A minibinder against the nitrite reductase small subunit NasE

The starting design is a 63-residue minibinder that sits against strands and loops of NasE, the small subunit of nitrite reductase [NAD(P)H] from Actinomycetes.

Target sequence: MEIGEMADLALGEGRAYVLGDKQIAVFRMTDGTLRATSAVCPHKGGPLADGQFDLGTIVCPLHQYAFGFADGACTTAGIGTIEVYRAEDRDGRIVVWV

Starting design: NFFYDEKEGHKVMTKLAEKKDPKGIYKELKKIGKEYFPDYDEEDLKKLAKILMRRMKRDGIIN

In silico complex, binder last:
Amino acid sequence: MEIGEMADLALGEGRAYVLGDKQIAVFRMTDGTLRATSAVCPHKGGPLADGQFDLGTIVCPLHQYAFGFADGACTTAGIGTIEVYRAEDRDGRIVVWV
Amino acid sequence: NFFYDEKEGHKVMTKLAEKKDPKGIYKELKKIGKEYFPDYDEEDLKKLAKILMRRMKRDGIIN
């Protein structure tokens, strides 16, 4: 599903998108590749799309819990996991598989 | 997250942008917090105010 344009998503930036009943965070890595996760932290619903990230992890800015892009797992036990989605740049469009 | 919603969250975000400073944003979040964020304490609301201000600056909504 096309959810937006790459021109609106800067390198090193995350943005949230609404797809049906889901809130999806899309992150543009400094190498230009995309990562996509749930935009909602399982701890207290923190705004994941506004967090800091690197190639491997997204950190929720509310309480700094970190989740891996590969499997959605939190580095802290008991916090929970986030959904992870495939995302690609296709001809300047952001495409996400949910 | 409430502030990613295209309807109610967007309306509140617009109102927060009118405050133009972290204290004004925090005061507004306290007013709505019992309804929309009943499990957030004062520190959570302060953090949220700073997160929202950073996002608005990034997006050019405020200076």
């Amino acid at each position: 599903m096309e959810i937006g344009e790459m021109a609106d998503l800067a390198l090193g930036e995350g943005r949230a998108y609404v797809l049906g009943d889901k809130q999806i965070a899309v992150f543009r890595m400094t190498d230009g590749t995309l990562r996509a996760t749930s935009a909602v932290c399982p701890h207290k619903g923190g705004p994941l799309a506004d967090g800091q990230f690197d190639l491997g992890t997204i950190v929720c800015p509310l309480h700094q819990y970190a989740f891996g892009f590969a499997d959605g797992a939190c580095t802290t036990a008991g916090i929970g996991t986030i959904e992870v989605y495939r995302a690609e740049d296709r001809d300047g469009r952001i495409v996400v598989w949910v | 997250n409430f502030f990613y919603d295209e309807k109610e969250g967007h309306k509140v975000m617009t109102k927060l942008a009118e405050k133009k400073d972290p204290k004004g944003i925090y005061k507004e979040l306290k007013k709505i917090g019992k309804e929309y964020f009943p499990d957030y304490d004062e520190e959570d609301l302060k953090k949220l105010a700073k997160i929202l201000m950073r996002r608005m600056k990034r997006d050019g909504i405020i200076n």

Near the binder's N-terminus, Tyr4 lies among target Ala16, Gln23, Ala39, Pro47 and Ala49. Binder Tyr40, in a later loop, rests on target Lys44 and Leu62. The binder's third helix runs from Asp44, paired with target Lys44, through Ile51 and Arg55 beside target Asp50, to Arg58 and Asp59, which form salt bridges with target Glu13 and Arg15 respectively.

All structures and changes in binding described here are computed, not measured. Each mutant is built on, and compared with, the best design so far, called the reference.

1. With Arg55His, the binder is expected to bind less tightly. Arg55 forms a salt bridge with target Asp50, whereas histidine only touches and hydrogen-bonds to it. The shorter, mostly neutral side chain is probably a poorer partner for the carboxylate, and arginine stays.

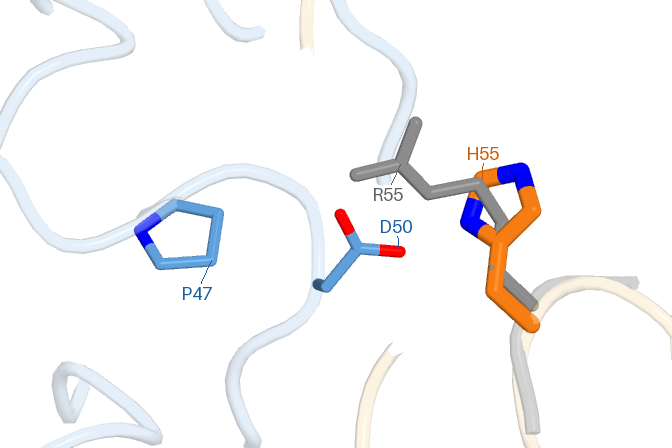
Arg55His beside target Pro47 and Asp50, with the old side chain in gray, the new in orange and target residues in blue. These views use one predicted model apiece and draw its polar contacts as dashes; a bond that most other predictions lack is treated as absent in the text.

2. For the binder carrying Leu48Tyr, predicted association with the target is on par with the reference. This third-helix leucine only grazes target Leu62, while the tyrosine lies against target Pro47. Binder Tyr4 meanwhile loses hydrogen bonds to the target backbone, which may offset the new packing. The edit is not kept.

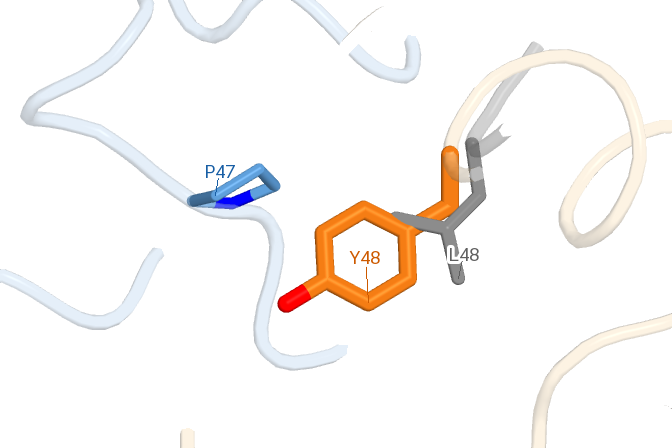
Leu48Tyr beside target Pro47.

3. The binder bearing Phe37Tyr is predicted to engage the target more tightly than the reference does. The loop phenylalanine has no consistent contact, and the tyrosine merely brushes target Lys44 and Gly45, so direct contact explains little. The gain may lie near the binder's N-terminus, where Asn1 lets go, Tyr4 gains target Val40 and the Gly45 backbone, and Asp5 meets target Val18. This mutant becomes the reference.

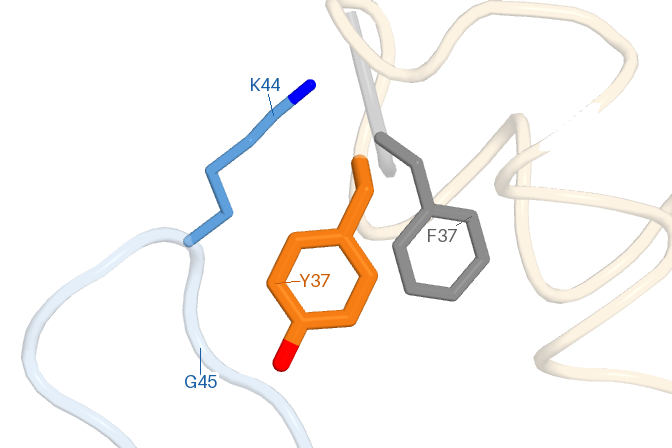
Phe37Tyr near target Lys44 and Gly45.

4. Introduced together, Asp5Asn and Glu6Gln greatly improve predicted binding. Loop residue 5 of the binder rests on target Val18 in either form. Residue 6, in the first helix, loses its salt bridge to target Arg15 but still lies against it and keeps a backbone-to-backbone hydrogen bond with target Ala16. Neutral amides may be easier to bury here than carboxylates, though this mutant cannot apportion the credit. Both edits are carried forward.

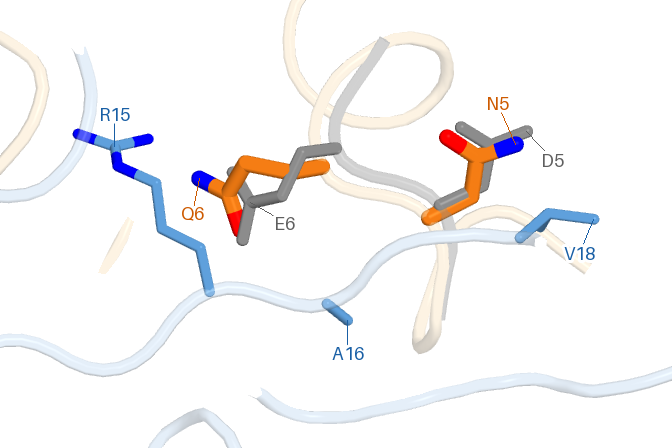
Asp5Asn and Glu6Gln with target Arg15, Ala16 and Val18.

5. The Lys23Glu mutant, modelled with the target, seems no different as a binder. Neither side chain at this second-helix position makes lasting contact with the target, which probably explains why the charge reversal is tolerated. The reference is unchanged.

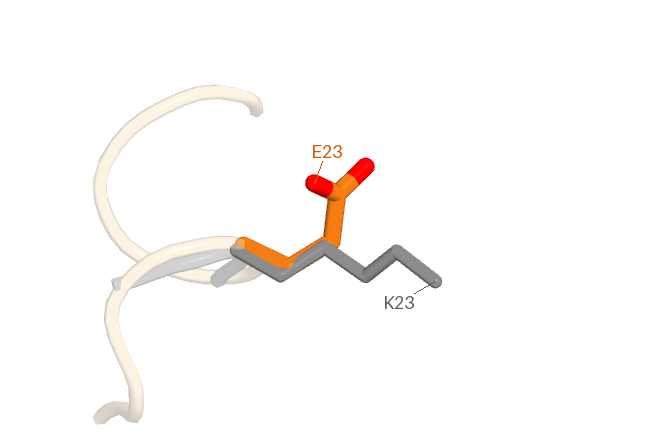
Lys23Glu, with no target residue near enough to be drawn.

6. With Asp59Ala, the binder is expected to bind far less tightly. Alanine loses the salt bridge to target Arg15, and the neighbouring binder Arg58 loses its hold on target Glu13 and Gly14. The aspartate thus seems to steady this whole charged patch, despite lying near the like charge of Glu13, and it is retained.

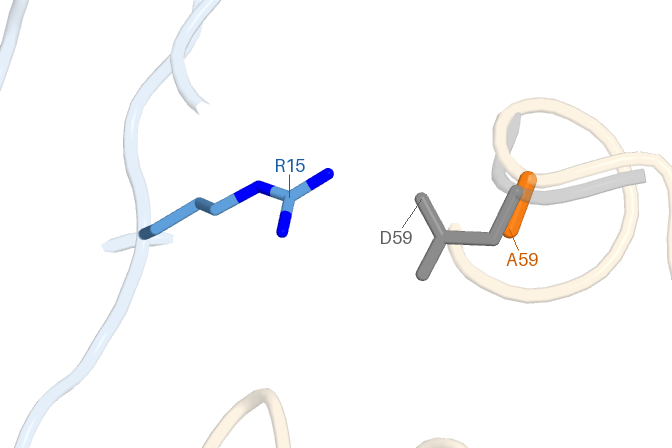
Asp59Ala beside target Arg15.

7. For the binder carrying Lys47Ile, computed association is disfavored relative to the reference. Both side chains reach from the third helix to target Leu62, so the contacts do not explain the loss. The lower helix propensity of β-branched isoleucine is one possible cause. Lysine stays.

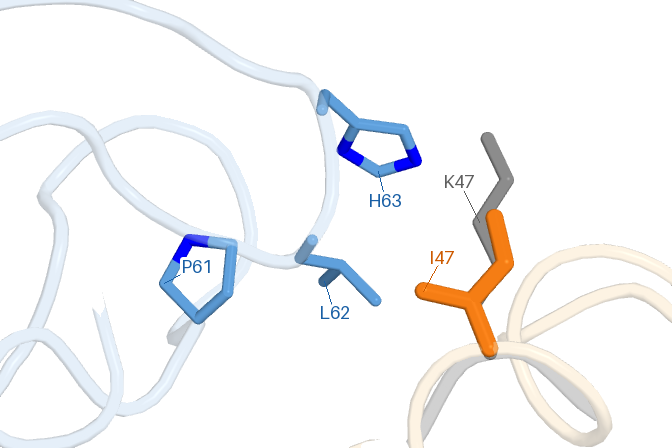
Lys47Ile with target Pro61, Leu62 and His63.

8. The binder bearing Asn5Ile is predicted to engage the target much less tightly than the reference does. Contact with target Val18 persists, while binder Tyr4 loses target Ala39 and binder Ile51 gains target Pro47. These shifts are small for such a loss; perhaps the loop needs a backbone shape that asparagine adopts more readily. The edit is discarded.

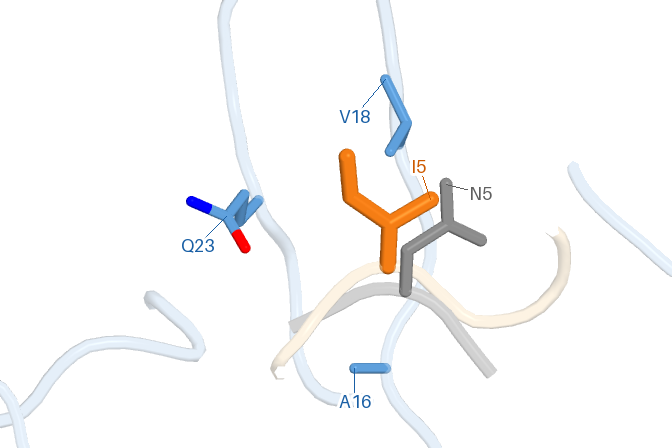
Asn5Ile with target Ala16, Val18 and Gln23.

9. Introduced together, Leu48Ile and Arg58Gly severely impair predicted binding. Binder residue 48 touches target Pro47 in both reference and mutant. Glycine, however, gives up the arginine's salt bridge to target Glu13 and hydrogen bond to the target Gly14 backbone, and it tends to destabilize helices. It is the likelier cause, although the edits are not separated. Neither is kept.

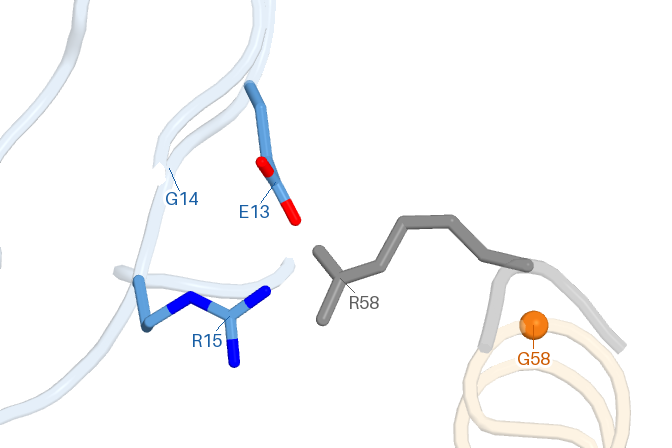
Arg58Gly with target Glu13, Gly14 and Arg15.

10. The Ile51Val mutant, modelled in the complex, appears to be a stronger binder. Valine, smaller by one carbon, still lies against target Asp50 and Pro61 but no longer reaches target Leu62. No new contact accounts for the gain, though less bulk may let the third helix seat more comfortably. This mutant becomes the reference.

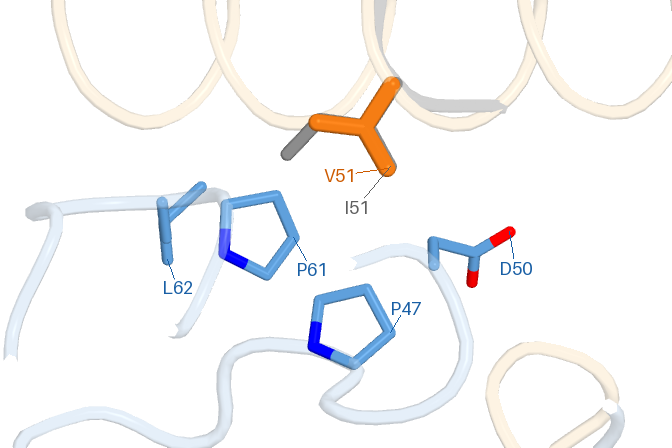
Ile51Val among target Pro47, Asp50, Pro61 and Leu62.

11. With Tyr4Met and Tyr40Asp, the binder is expected to bind far less tightly. Methionine preserves much of the Tyr4 packing but loses target Gly45, including the backbone hydrogen bond. Asp40 keeps target Leu62 and hydrogen-bonds to target His63, but releases target Lys44, which also loses its salt bridge with binder Asp44. New contacts from binder Tyr37 to target Gly45 and Leu62 apparently fail to compensate. Either edit could be responsible, and both are dropped.

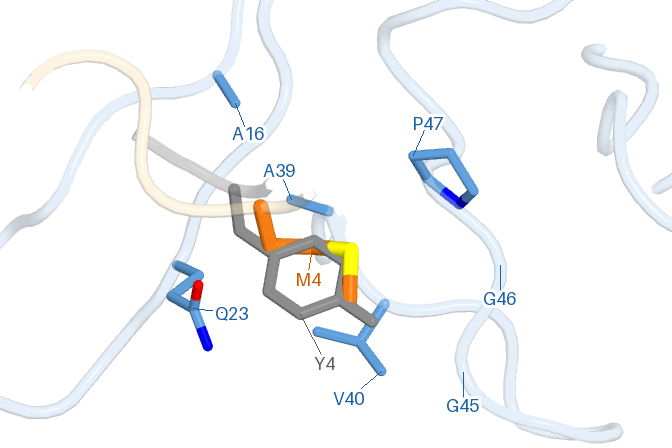
Tyr4Met among target residues including Gln23, Ala39, Val40, Gly45 and Pro47.

12. For the binder carrying Tyr40Asn, predicted association is strongly disfavored relative to the reference. Tyrosine spans target Lys44 and Leu62 and hydrogen-bonds to the backbone of that lysine, whereas asparagine only skims the lysine. A short polar group evidently cannot replace the reach and surface of the ring, so Tyr40 stays.

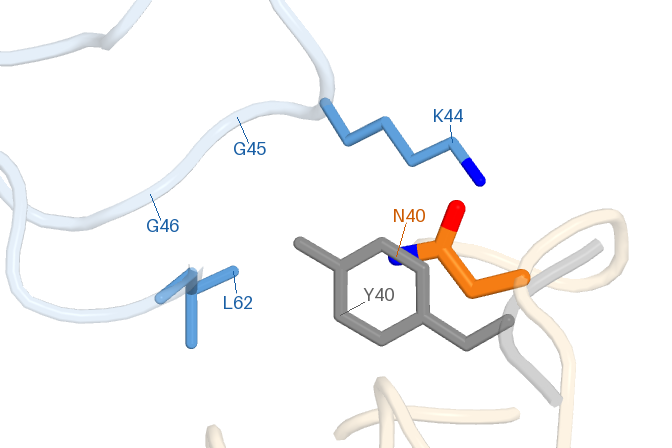
Tyr40Asn with target Lys44, Gly45, Gly46 and Leu62.

13. The binder bearing Tyr4Arg is computed to engage the target much less tightly than the reference does. Arginine still touches target Gln23, Ala39 and Val40, keeps the hydrogen bond to the Gly45 backbone and adds one to Gln23. What it loses is close packing against target Gly45 and Pro47, suggesting that hydrogen bonds cannot substitute for a flat, uncharged ring here. Tyr4 is retained.

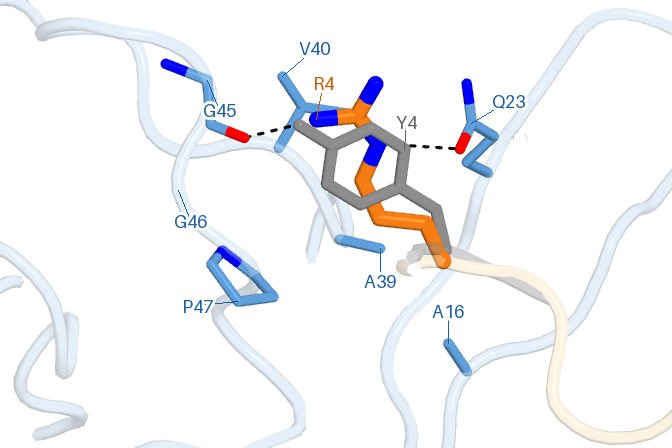
Tyr4Arg among target residues including Gln23, Ala39, Val40, Gly45 and Pro47.

14. When introduced into the reference, Gln6Met greatly impairs predicted binding. Methionine keeps the backbone pairing with target Ala16 and lies along target Arg15, but lacks glutamine's hydrogen bond to that arginine. Binder Tyr4 also slips from target Gln23 and Ala39, so the amide may help position the whole segment. The edit is discarded.

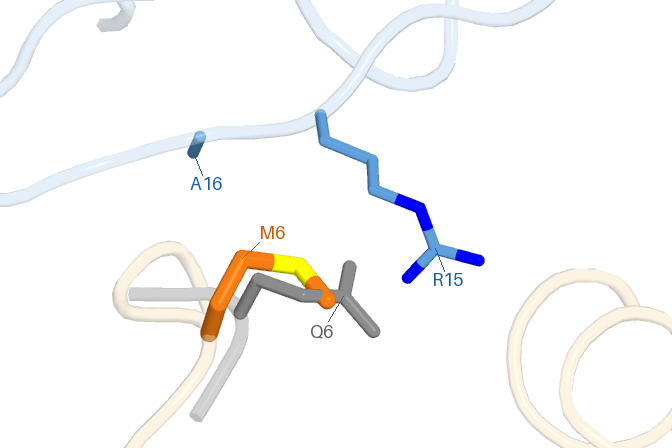
Gln6Met beside target Arg15 and Ala16.

15. The mutant combining Val51Ile and Arg58Lys, modelled with the target, seems a much weaker binder. Isoleucine adds contact with target Pro47 and Leu62 but reverses the favorable edit of mutant 10. Lysine keeps the positive charge yet hardly reaches target Glu13, losing the salt bridge and the hydrogen bond to target Gly14. Both edits plausibly contribute, and neither is kept.

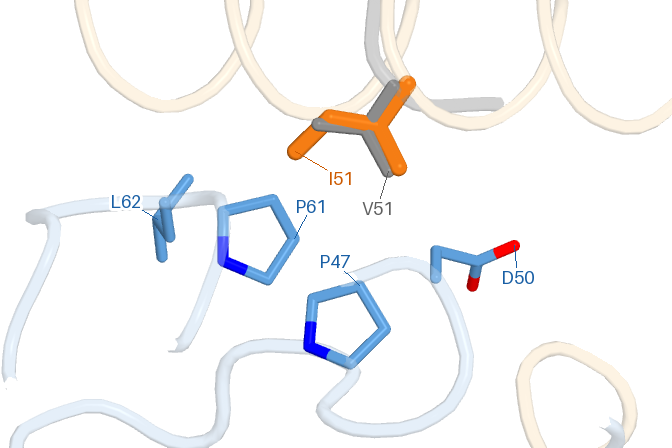
Val51Ile among target Pro47, Asp50, Pro61 and Leu62.

16. With Gln6Glu, the binder is expected to bind less tightly. Glutamate restores the salt bridge to target Arg15 and keeps the backbone pairing with target Ala16, but the ion pair may not repay the cost of stripping water from the charge. This single reversal indicates that Glu6Gln supplies at least part of the gain in mutant 4. Glutamine stays.

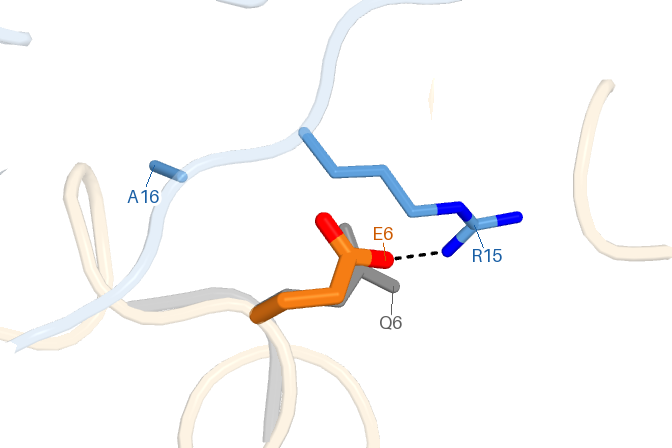
Gln6Glu beside target Arg15 and Ala16.

17. For the binder carrying Asp44Leu, predicted association is on par with the reference. The aspartate's salt bridge to target Lys44 and hydrogen bond to target His63 give way to leucine packing against target Leu62 and His63. The exchange of polar for nonpolar contact appears roughly even, and the reference stands.

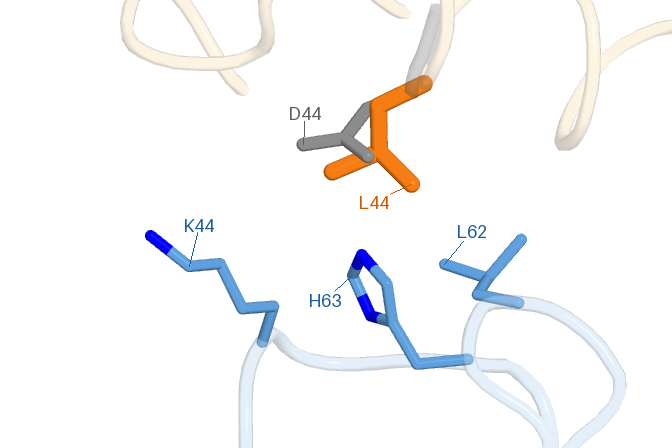
Asp44Leu with target Lys44, Leu62 and His63.

The best design overall is mutant 10, which carries Asp5Asn, Glu6Gln, Phe37Tyr and Ile51Val. It is predicted to bind far better than the starting design, and its interface is modelled with confidence.

Final design: NFFYNQKEGHKVMTKLAEKKDPKGIYKELKKIGKEYYPDYDEEDLKKLAKVLMRRMKRDGIIN

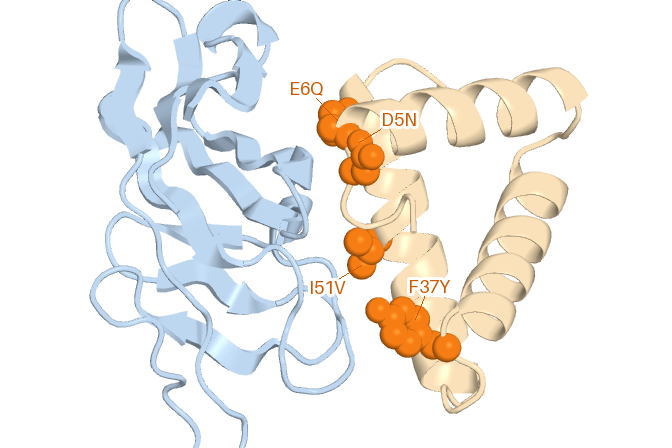
The final complex, with the target in pale blue, the binder in pale orange and the side chains that differ from the start as orange spheres.

Against this target, the predictions favor a binder anchored by loop tyrosines that combine ring packing with hydrogen bonds to the target backbone: Tyr4 among target Gln23, Ala39, Val40, Gly45 and Pro47, and Tyr40 across target Lys44 and Leu62. They also favor the neutral amides Asn5 and Gln6 along the target strand from Arg15 to Val18, and tyrosine over phenylalanine at binder position 37. On the third helix, they prefer lysine to isoleucine at 47 and valine to isoleucine at 51, with Arg55, Arg58 and Asp59 complementing target Asp50, Glu13 and Arg15 respectively. Binder positions 23, 44 and 48 each tolerate the substitution tested there alone.

The predictions argue against replacing either anchoring tyrosine, placing hydrophobic residues at binder position 5 or 6 or an acid at 6, and shortening the charged side chains at 55, 59 and probably 58. Added contact is not in itself favored, since position 6 fares better without its salt bridge and position 51 with less packing.